Side-chain replacements in a minibinder designed against a Streptomyces kinase

An aspartate on one helix of the target, a kinase from Streptomyces, was met by three side chains of the starting binder at once: a phenylalanine, a tyrosine and an arginine. The binder was a 64-residue minibinder whose strands and loops lay across several helices and loops of the kinase. All structures and effects reported here were computed from models of the complex, and none was measured.

Target sequence: MSYAPKRVSAGLVILVGPPAVGKSTFVQHLVQTGKISQEAVASTDAIREELARSSVVSARDTSHAELVADERDRQLLKTLAAGCTALAESTNVTRRARARLVAIARQQCITVTVLRFEQSREVLFQQNAERERRDVSDAVVGDLASIMDQEADRGQLYADGAAWVHDVPGRGQGISAAEAAQLFAFNRFIRR

Starting binder sequence: MKIYEFKLDGKYYILFVREGPDNNTYYIYDELDDLLLEFTVSSDKPKDVLSIAKRELKRFLKNR

Computed backbone of the complex, before any changes:
């Protein structure tokens, strides 16, 4: 049974992977099938889009990044404080980015699980070219995949503080992001 | 191909340098992995990569 359902422990779930790897489609399917509620997902892309719609985008770039990170953290803390599993949807490919998220979980005495999305450059570039909204160039996708190769192998993720690391299959394994979401079950409530 | 983490004015950034025959391309990312700045430096001038990146980033941040 190569893809028997895996149960994700309750707590903070950190998604790790470059742009175009399939994270957002995976999360959309989790929400659509009721495995995780929409409000449990803190997505930096969604936060950037809301800031753009509200005209806050005119703020300087440094202020924009700080506003996005602060809002992501606020959403995660709100969900975790309510006793619910929370998902951090971003690339999270650097140790520093993950350290900030792990600190949130530690403050709440909550388990961290990483969902690791890794695909070959060929798959990433194919998927990037197919996106209806192409936010980043192939060069940027490749750069972030290279950072992940150097900073986000499984050993490093455990050293960062993850209790669990699950590899999420994708196109390179003959699995769509929507199909990959079917391979996971989530403990939505944190027991105290 | 080289990846650097550096600090400027209390904030952290990632520099990715892609080498080419005529030019090296510098990519500077913020702490949320958004691309802030992309520029080229002639390959015929060996340079302190981080000094160049910090100078260009300072200019970029001051002018936005």
């Amino acid at each position: 049974m190569s893809y028997a359902p895996k149960r994700v422990s309750a707590g903070l779930v950190i998604l790790v992977g470059p742009p175009a790897v399939g994270k957002s489609t995976f999360v959309q399917h989790l929400v659509q099938t009721g495995k995780i509620s929409q409000e449990a997902v803190a997505s930096t892309d969604a936060i950037r889009e809301e800031l753009a719609r509200s005209s806050v985008v005119s703020a300087r770039d440094t202020s924009h990044a700080e506003l996005v990170a602060d809002e992501r953290d606020r959403q995660l803390l709100k969900t975790l404080a309510a006793g619910c599993t929370a998902l951090a949807e971003s690339t999270n490919v650097t140790r520093r980015a993950r350290a900030r998220l792990v600190a949130i979980a530690r403050q709440q005495c909550i388990t961290v699980t990483v969902l690791r999305f890794e695909q070959s450059r060929e798959v990433l570039f194919q998927q990037n070219a197919e996106r209806e909204r192409r936010d980043v160039s192939d060069a940027v996708v490749g750069d972030l995949a290279s950072i992940m190769d150097q900073e986000a192998d499984r050993g490093q993720l455990y050293a960062d503080g993850a209790a669990w690391v699950h590899d999420v299959p994708g196109r390179g394994q003959g699995i769509s992001a929507a199909e990959a979401a079917q391979l996971f079950a989530f403990n939505r409530f944190i027991r105290r | 191909m080289k990846i650097y983490e550096f600090k400027l004015d209390g904030k952290y950034y990632i520099l990715f340098v892609r080498e080419g025959p005529d030019n090296n391309t510098y990519y500077i990312y913020d702490e949320l992995d958004d691309l802030l700045l992309e520029f080229t430096v002639s390959s015929d001038k060996p340079k302190d990569v981080l000094s160049i990146a910090k100078r260009e980033l300072k200019r970029f941040l001051k002018n936005r």

The aspartate was target Asp143, and its binder partners were Phe16, Arg18 and Tyr29. Nearby, a binder loop running from Asp30 to Asp34 reached target Arg48, Ala65, Val68, Ala69, Thr91, Arg100 and Leu144. Two further salt bridges joined binder Glu5 to target Arg96 and binder Lys11 to target Glu66. Each mutant carried one replacement and was compared with the reference, meaning the best design up to that point, beginning with the starting binder.

1. Changing binder Asp34 to Ala was predicted to be helpful. In the loop, the aspartate had rested against target Arg48 and formed a salt bridge with it, whereas the alanine only grazed that arginine. The contacts alone did not explain why giving up an ion pair should help. One possibility is that the pair repaid little of the cost of stripping water from two charged groups, and another is that a loop rich in acidic residues benefited from having one fewer. This mutant became the reference.

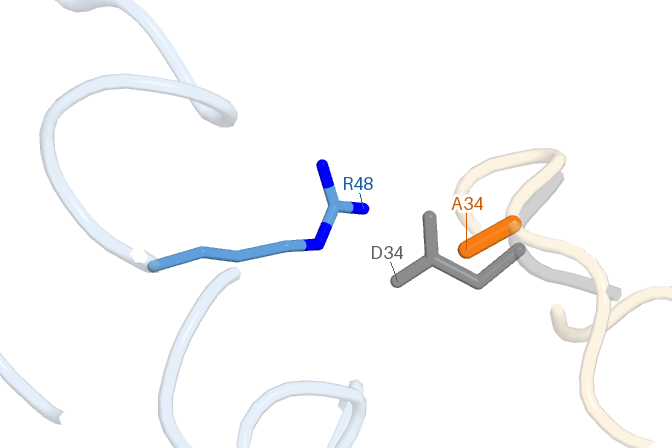
Asp34 to Ala beside target Arg48, with the old side chain in gray, the new one in orange and target residues in blue, as in all the close-ups. Only one of the repeated predictions is pictured each time, with dashes for its possible hydrogen bonds; only those that persist from model to model count as bonds in the text.

2. A large improvement was predicted for Phe16 to Val, in the binder's second strand. The phenylalanine ring had lain against target Asp143, Ser146 and Ile147, and the valine kept only the contact with Asp143. Elsewhere, binder Met1 came to lie against Asp143 and the backbone of binder Leu32 gained a hydrogen bond to target Arg48, while binder Asp33 lost one to the backbone of target Val93. A smaller side chain may have let the sheet settle more comfortably against the helix, and valine, being branched at its beta carbon, is also well suited to strands. Val16 joined Ala34 in the reference.

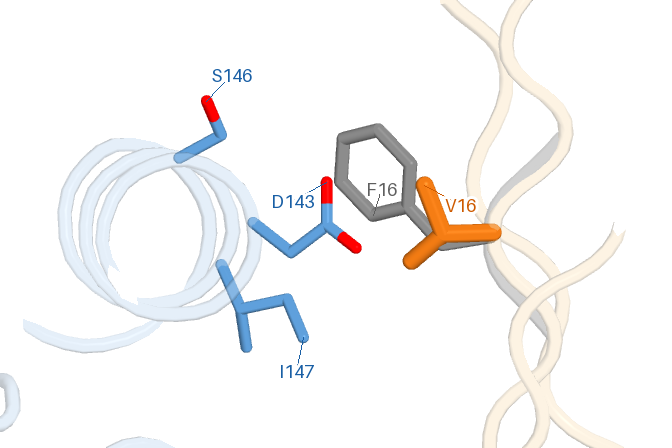
Phe16 to Val, with target Asp143, Ser146 and Ile147.

3. Glu5 to Lys, a charge reversal in the binder's first strand, was predicted to be harmless but no improvement. The salt bridge to target Arg96 gave way to one with target Glu151, and the lysine also came close to the like charge of target Arg95. New contacts appeared elsewhere, among them binder Ile14 against target Ile147. With both acidic and basic target residues within reach, this position seemed able to find a partner for either charge. The reference kept Glu5.

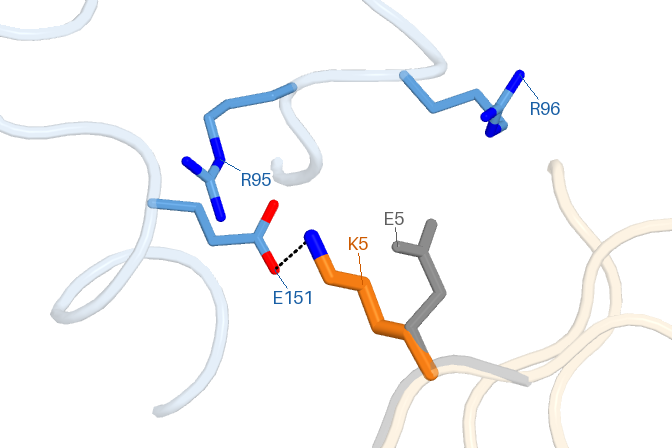
Glu5 to Lys, with target Arg95, Arg96 and Glu151.

4. Leu32 to Phe was predicted to be very harmful. The leucine had reached from the binder loop onto a small nonpolar patch formed by target Ala65, Val68 and Ala69, while its backbone hydrogen-bonded to target Arg48. The mutant could not be placed on the target with confidence, so the contacts of the phenylalanine were unknown. Both residues are hydrophobic, which pointed to shape as the likely problem: a broad, rigid ring may not fit where the branched leucine did. Leu32 was retained.

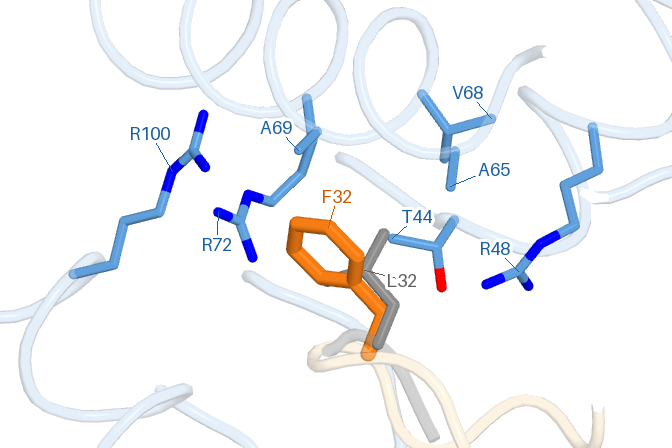
Leu32 to Phe, with target Thr44, Arg48, Ala65, Val68, Ala69, Arg72 and Arg100.

5. Replacing Tyr12 with Val, in the binder's second strand, made little predicted difference. The tyrosine had leaned on target Arg96, and the valine did the same. An aromatic ring can stack against the flat guanidinium group of an arginine, but here a small aliphatic side chain served about as well, suggesting that neither the ring nor its hydroxyl was essential. The reference was unchanged.

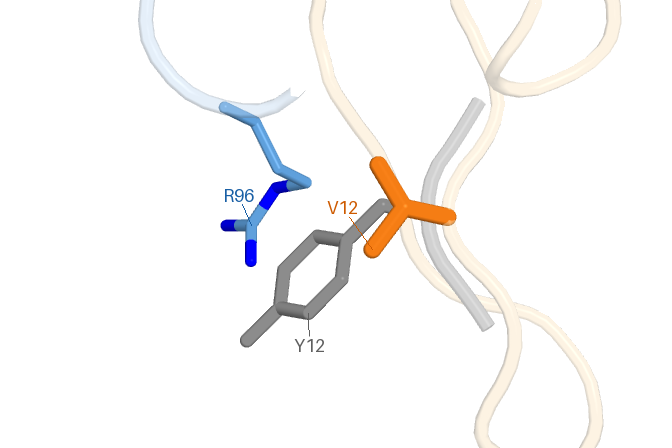
Tyr12 to Val, with target Arg96.

6. For Val16 to Glu, the predicted effect was severely harmful. The valine had been in contact with target Asp143, and with glutamate in its place no reliable arrangement of the complex emerged. A carboxylate here would probably sit near that of Asp143, where the two would repel each other and be partly shielded from water. The larger side chain may have added crowding as well. Val16 stayed in the reference.

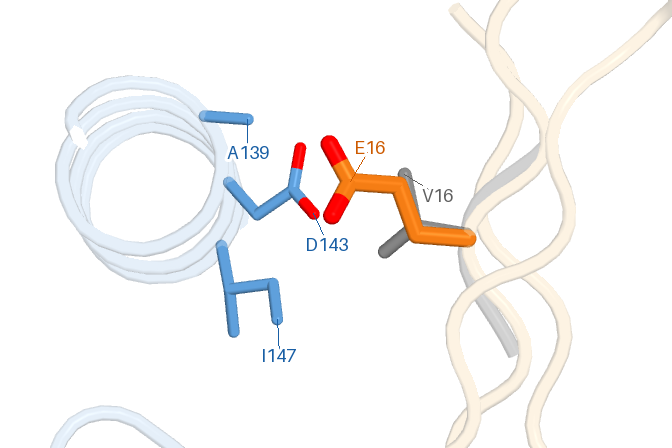
Val16 to Glu, laid onto the pose of the earlier design, with target Ala139, Asp143 and Ile147.

7. Val16 to Lys was also predicted to be very harmful. The lysine kept the valine's contact with target Asp143 and added both a salt bridge and a hydrogen bond to that residue's backbone, and binder Asp33 gained contacts with target Val93 and Thr94. However, binder Met1 and Ile3 came away from target Ser146, and binder Arg18 lost its hydrogen bond to the backbone of target Ala139. The long side chain appeared to win its own interactions at the expense of its neighbours. Since Arg18 already paired with Asp143, a second positive charge may have had little to offer. The replacement was not kept.

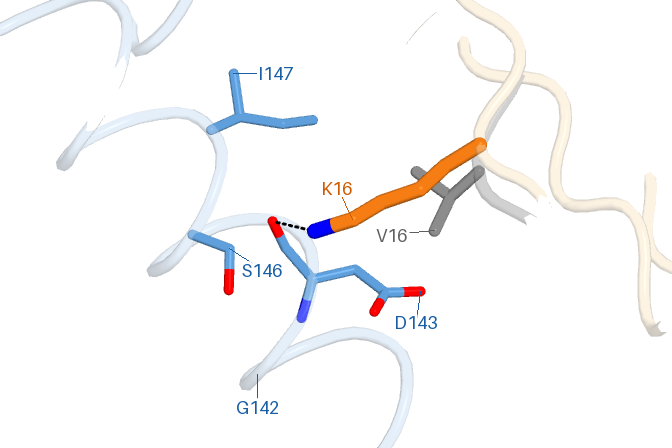
Val16 to Lys, with target Gly142, Asp143, Ser146 and Ile147.

8. A strongly harmful effect was predicted when Glu31 was changed to Arg in the binder loop. The glutamate had formed a salt bridge with target Arg100, and the arginine instead brought a like charge close to it. Although the new side chain paired with target Glu66, binder Lys11 lost its own salt bridge to that residue, and binder Met1 lost contact with target Asp143. The mutant thus seemed to trade two ion pairs for one and to incur a repulsion besides. The reference retained Glu31.

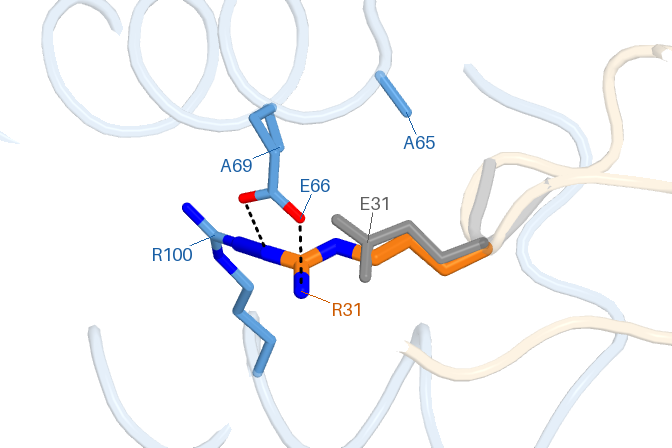
Glu31 to Arg, with target Ala65, Glu66, Ala69 and Arg100.

9. Glu31 to Val was predicted to be harmful, though less so than arginine at this position. The salt bridge with target Arg100 disappeared, and the valine merely brushed target Ala97. Because valine is neutral, repulsion could not account for this result. Together the two mutants suggested that the acidic side chain contributed in its own right, so that removing it was costly and reversing its charge costlier still. Glu31 was again kept.

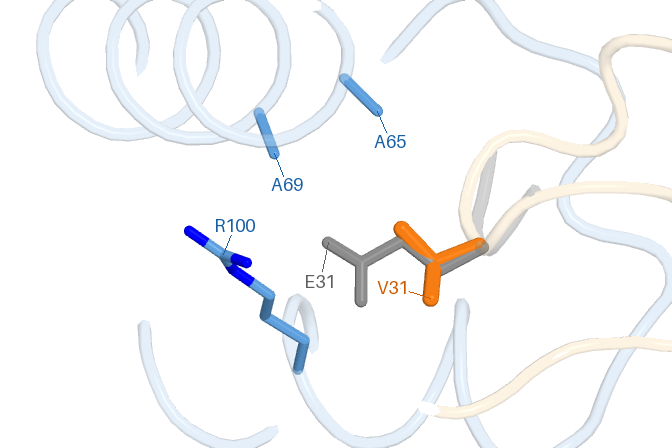
Glu31 to Val, with target Ala65, Ala69 and Arg100.

10. With Val16 to Tyr, the prediction was one of substantial harm. The tyrosine touched target Ser146 as well as Asp143, much as the original phenylalanine had. Binder Met1 lost its contact with Asp143, and binder Asp33 regained its hydrogen bond to the backbone of target Val93, reversing two changes that had accompanied the valine. Phenylalanine, glutamate, lysine and tyrosine differ widely in chemistry, but all are larger than valine and all fared far worse. Limited room was the simplest inference, and Val16 remained.

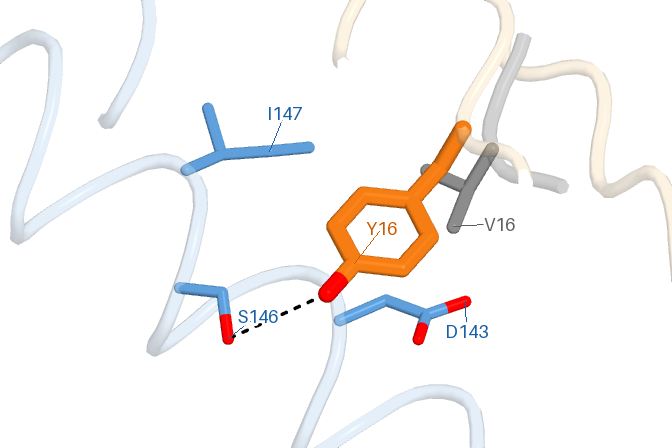
Val16 to Tyr, with target Asp143, Ser146 and Ile147.

11. Lengthening Asp30 to Glu in the binder loop was predicted to be highly harmful. Both side chains rested on target Ala65, and in the mutant binder Asp33 even gained hydrogen bonds to the backbone of target Asn92 and Val93. The contacts therefore offered no explanation. Aspartate often steadies a turn by hydrogen-bonding to nearby backbone, a role that the longer glutamate fills poorly, but that remained a conjecture here. The reference kept Asp30.

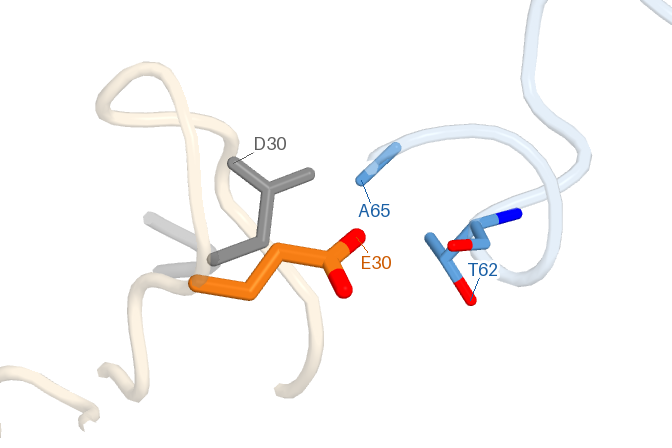
Asp30 to Glu, with target Thr62 and Ala65.

12. Asp33 to Glu, in the same binder loop, was predicted to be helpful. The aspartate had hydrogen-bonded to target Thr91 and lain against Thr91 and Leu144. The glutamate left Leu144 but kept the bond to Thr91, added one to the side chain of Thr94, and formed others with the backbone of Asn92, Val93 and Thr94 while nestling against those residues. Backbone amides and threonine hydroxyls are good donors for a carboxylate, and the extra methylene group apparently gave the reach needed to engage this target loop fully. Glu33 was carried forward with Val16 and Ala34 as the new reference.

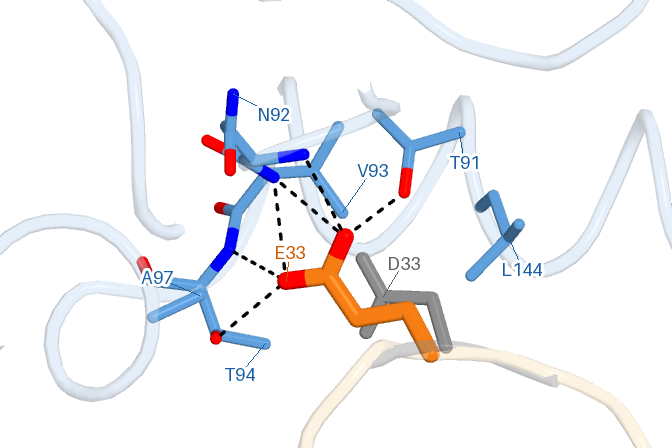
Asp33 to Glu, with target Thr91, Asn92, Val93, Thr94, Ala97 and Leu144.

13. The predictions rated Tyr12 to His as harmless, with no clear gain. Like the tyrosine, the histidine lay against target Arg96, and it also formed a hydrogen bond with that residue. Such a bond may be worth little if it merely replaces one to water. With tyrosine, valine and histidine all performing alike, this binder position appeared tolerant. Tyr12 was left in place.

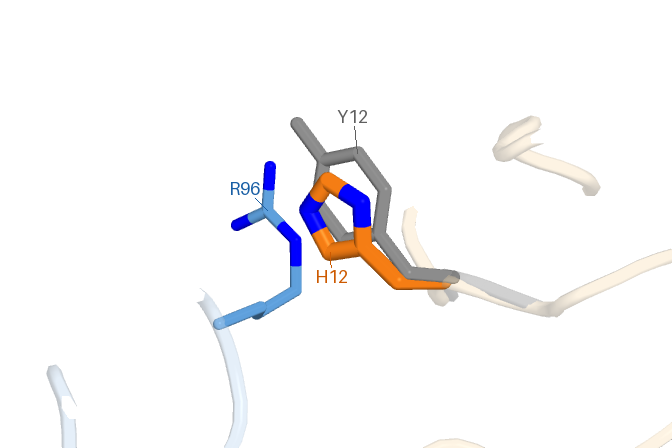
Tyr12 to His, with target Arg96.

14. Ser42 to Pro, in the binder's fourth strand, was predicted to be essentially neutral. Neither residue made a persistent contact with the target. Elsewhere, binder Arg64 gained a hydrogen bond to target Ser63, and binder Lys11 no longer packed against target Glu66. Proline lacks a backbone amide hydrogen and often disrupts strands, but it seemed to be accommodated at this position away from the interface. The reference kept Ser42.

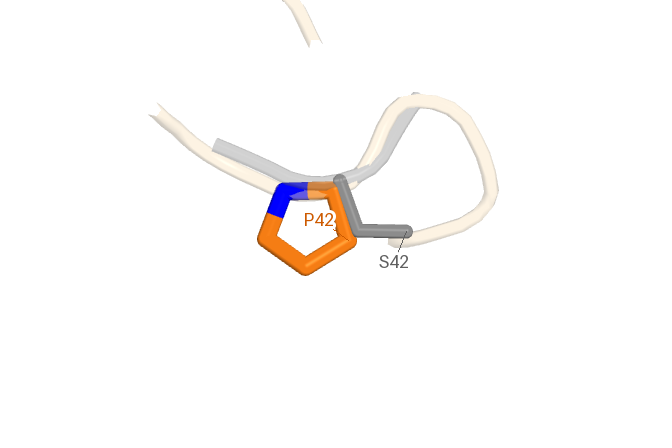
Ser42 to Pro, with no target residue close enough to be drawn.

15. Leu36 to Asp, also in the fourth strand, was predicted to be very harmful. The leucine had made only a glancing contact with target Thr62, yet without it the modelled complex had no dependable pose. So slight a contact could hardly explain the loss. The leucine may have supported the binder's own fold just beyond the contact loop, and aspartate, which is charged and poorly suited to strands, could have unsettled it. The replacement was discarded.

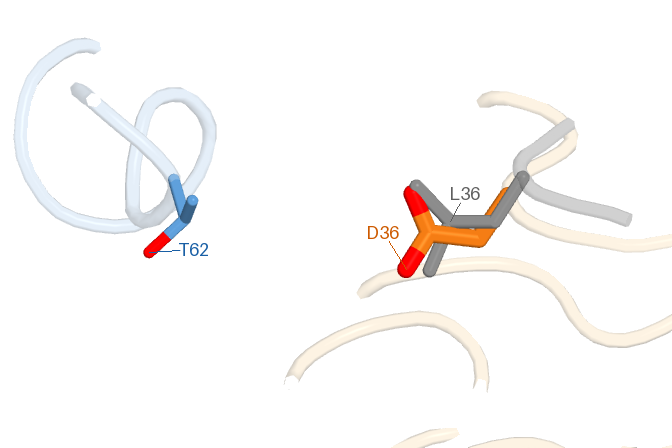
Leu36 to Asp, with target Thr62.

The best design overall was mutant 12, which combined Phe16 to Val, Asp33 to Glu and Asp34 to Ala. It was predicted to be far better than the starting binder, and its interface was modelled with confidence.

Final binder sequence: MKIYEFKLDGKYYILVVREGPDNNTYYIYDELEALLLEFTVSSDKPKDVLSIAKRELKRFLKNR

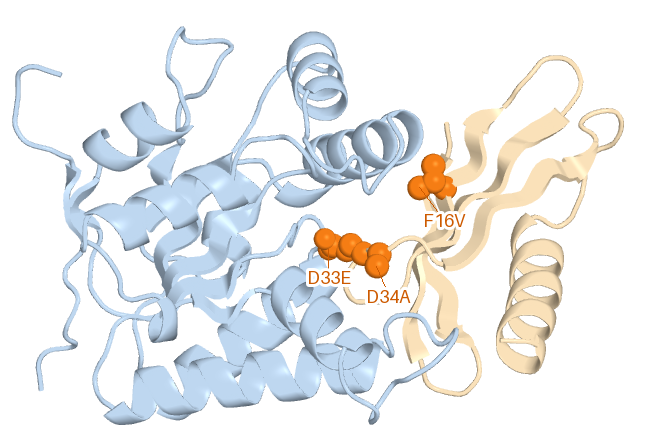
The whole final complex, with the target in pale blue, the binder in pale orange and the side chains that differ from the start as orange spheres.

Against this target, the predictions favored a compact, uncharged side chain at binder position 16, facing target Asp143. Binder Arg18 and Tyr29 supplied that aspartate's salt bridge and hydrogen bond, and binder Met1 and Ile3 covered target Ser146, although none of these four was varied. In the binder loop, the favored residues were aspartate at 30, glutamate at 31 to pair with target Arg100, leucine at 32 on the nonpolar patch around target Val68 and Ala69, glutamate at 33 to reach the donors from target Thr91 to Thr94, and alanine rather than aspartate at 34. Binder positions 5, 12 and 42 tolerated the replacements tried without benefiting from them. The predictions argued against large or charged residues at 16, a longer acid at 30, loss or reversal of the charge at 31, an aromatic ring at 32 and aspartate in place of Leu36. A new salt bridge was not in itself a sign of improvement, particularly where neighbouring contacts were lost.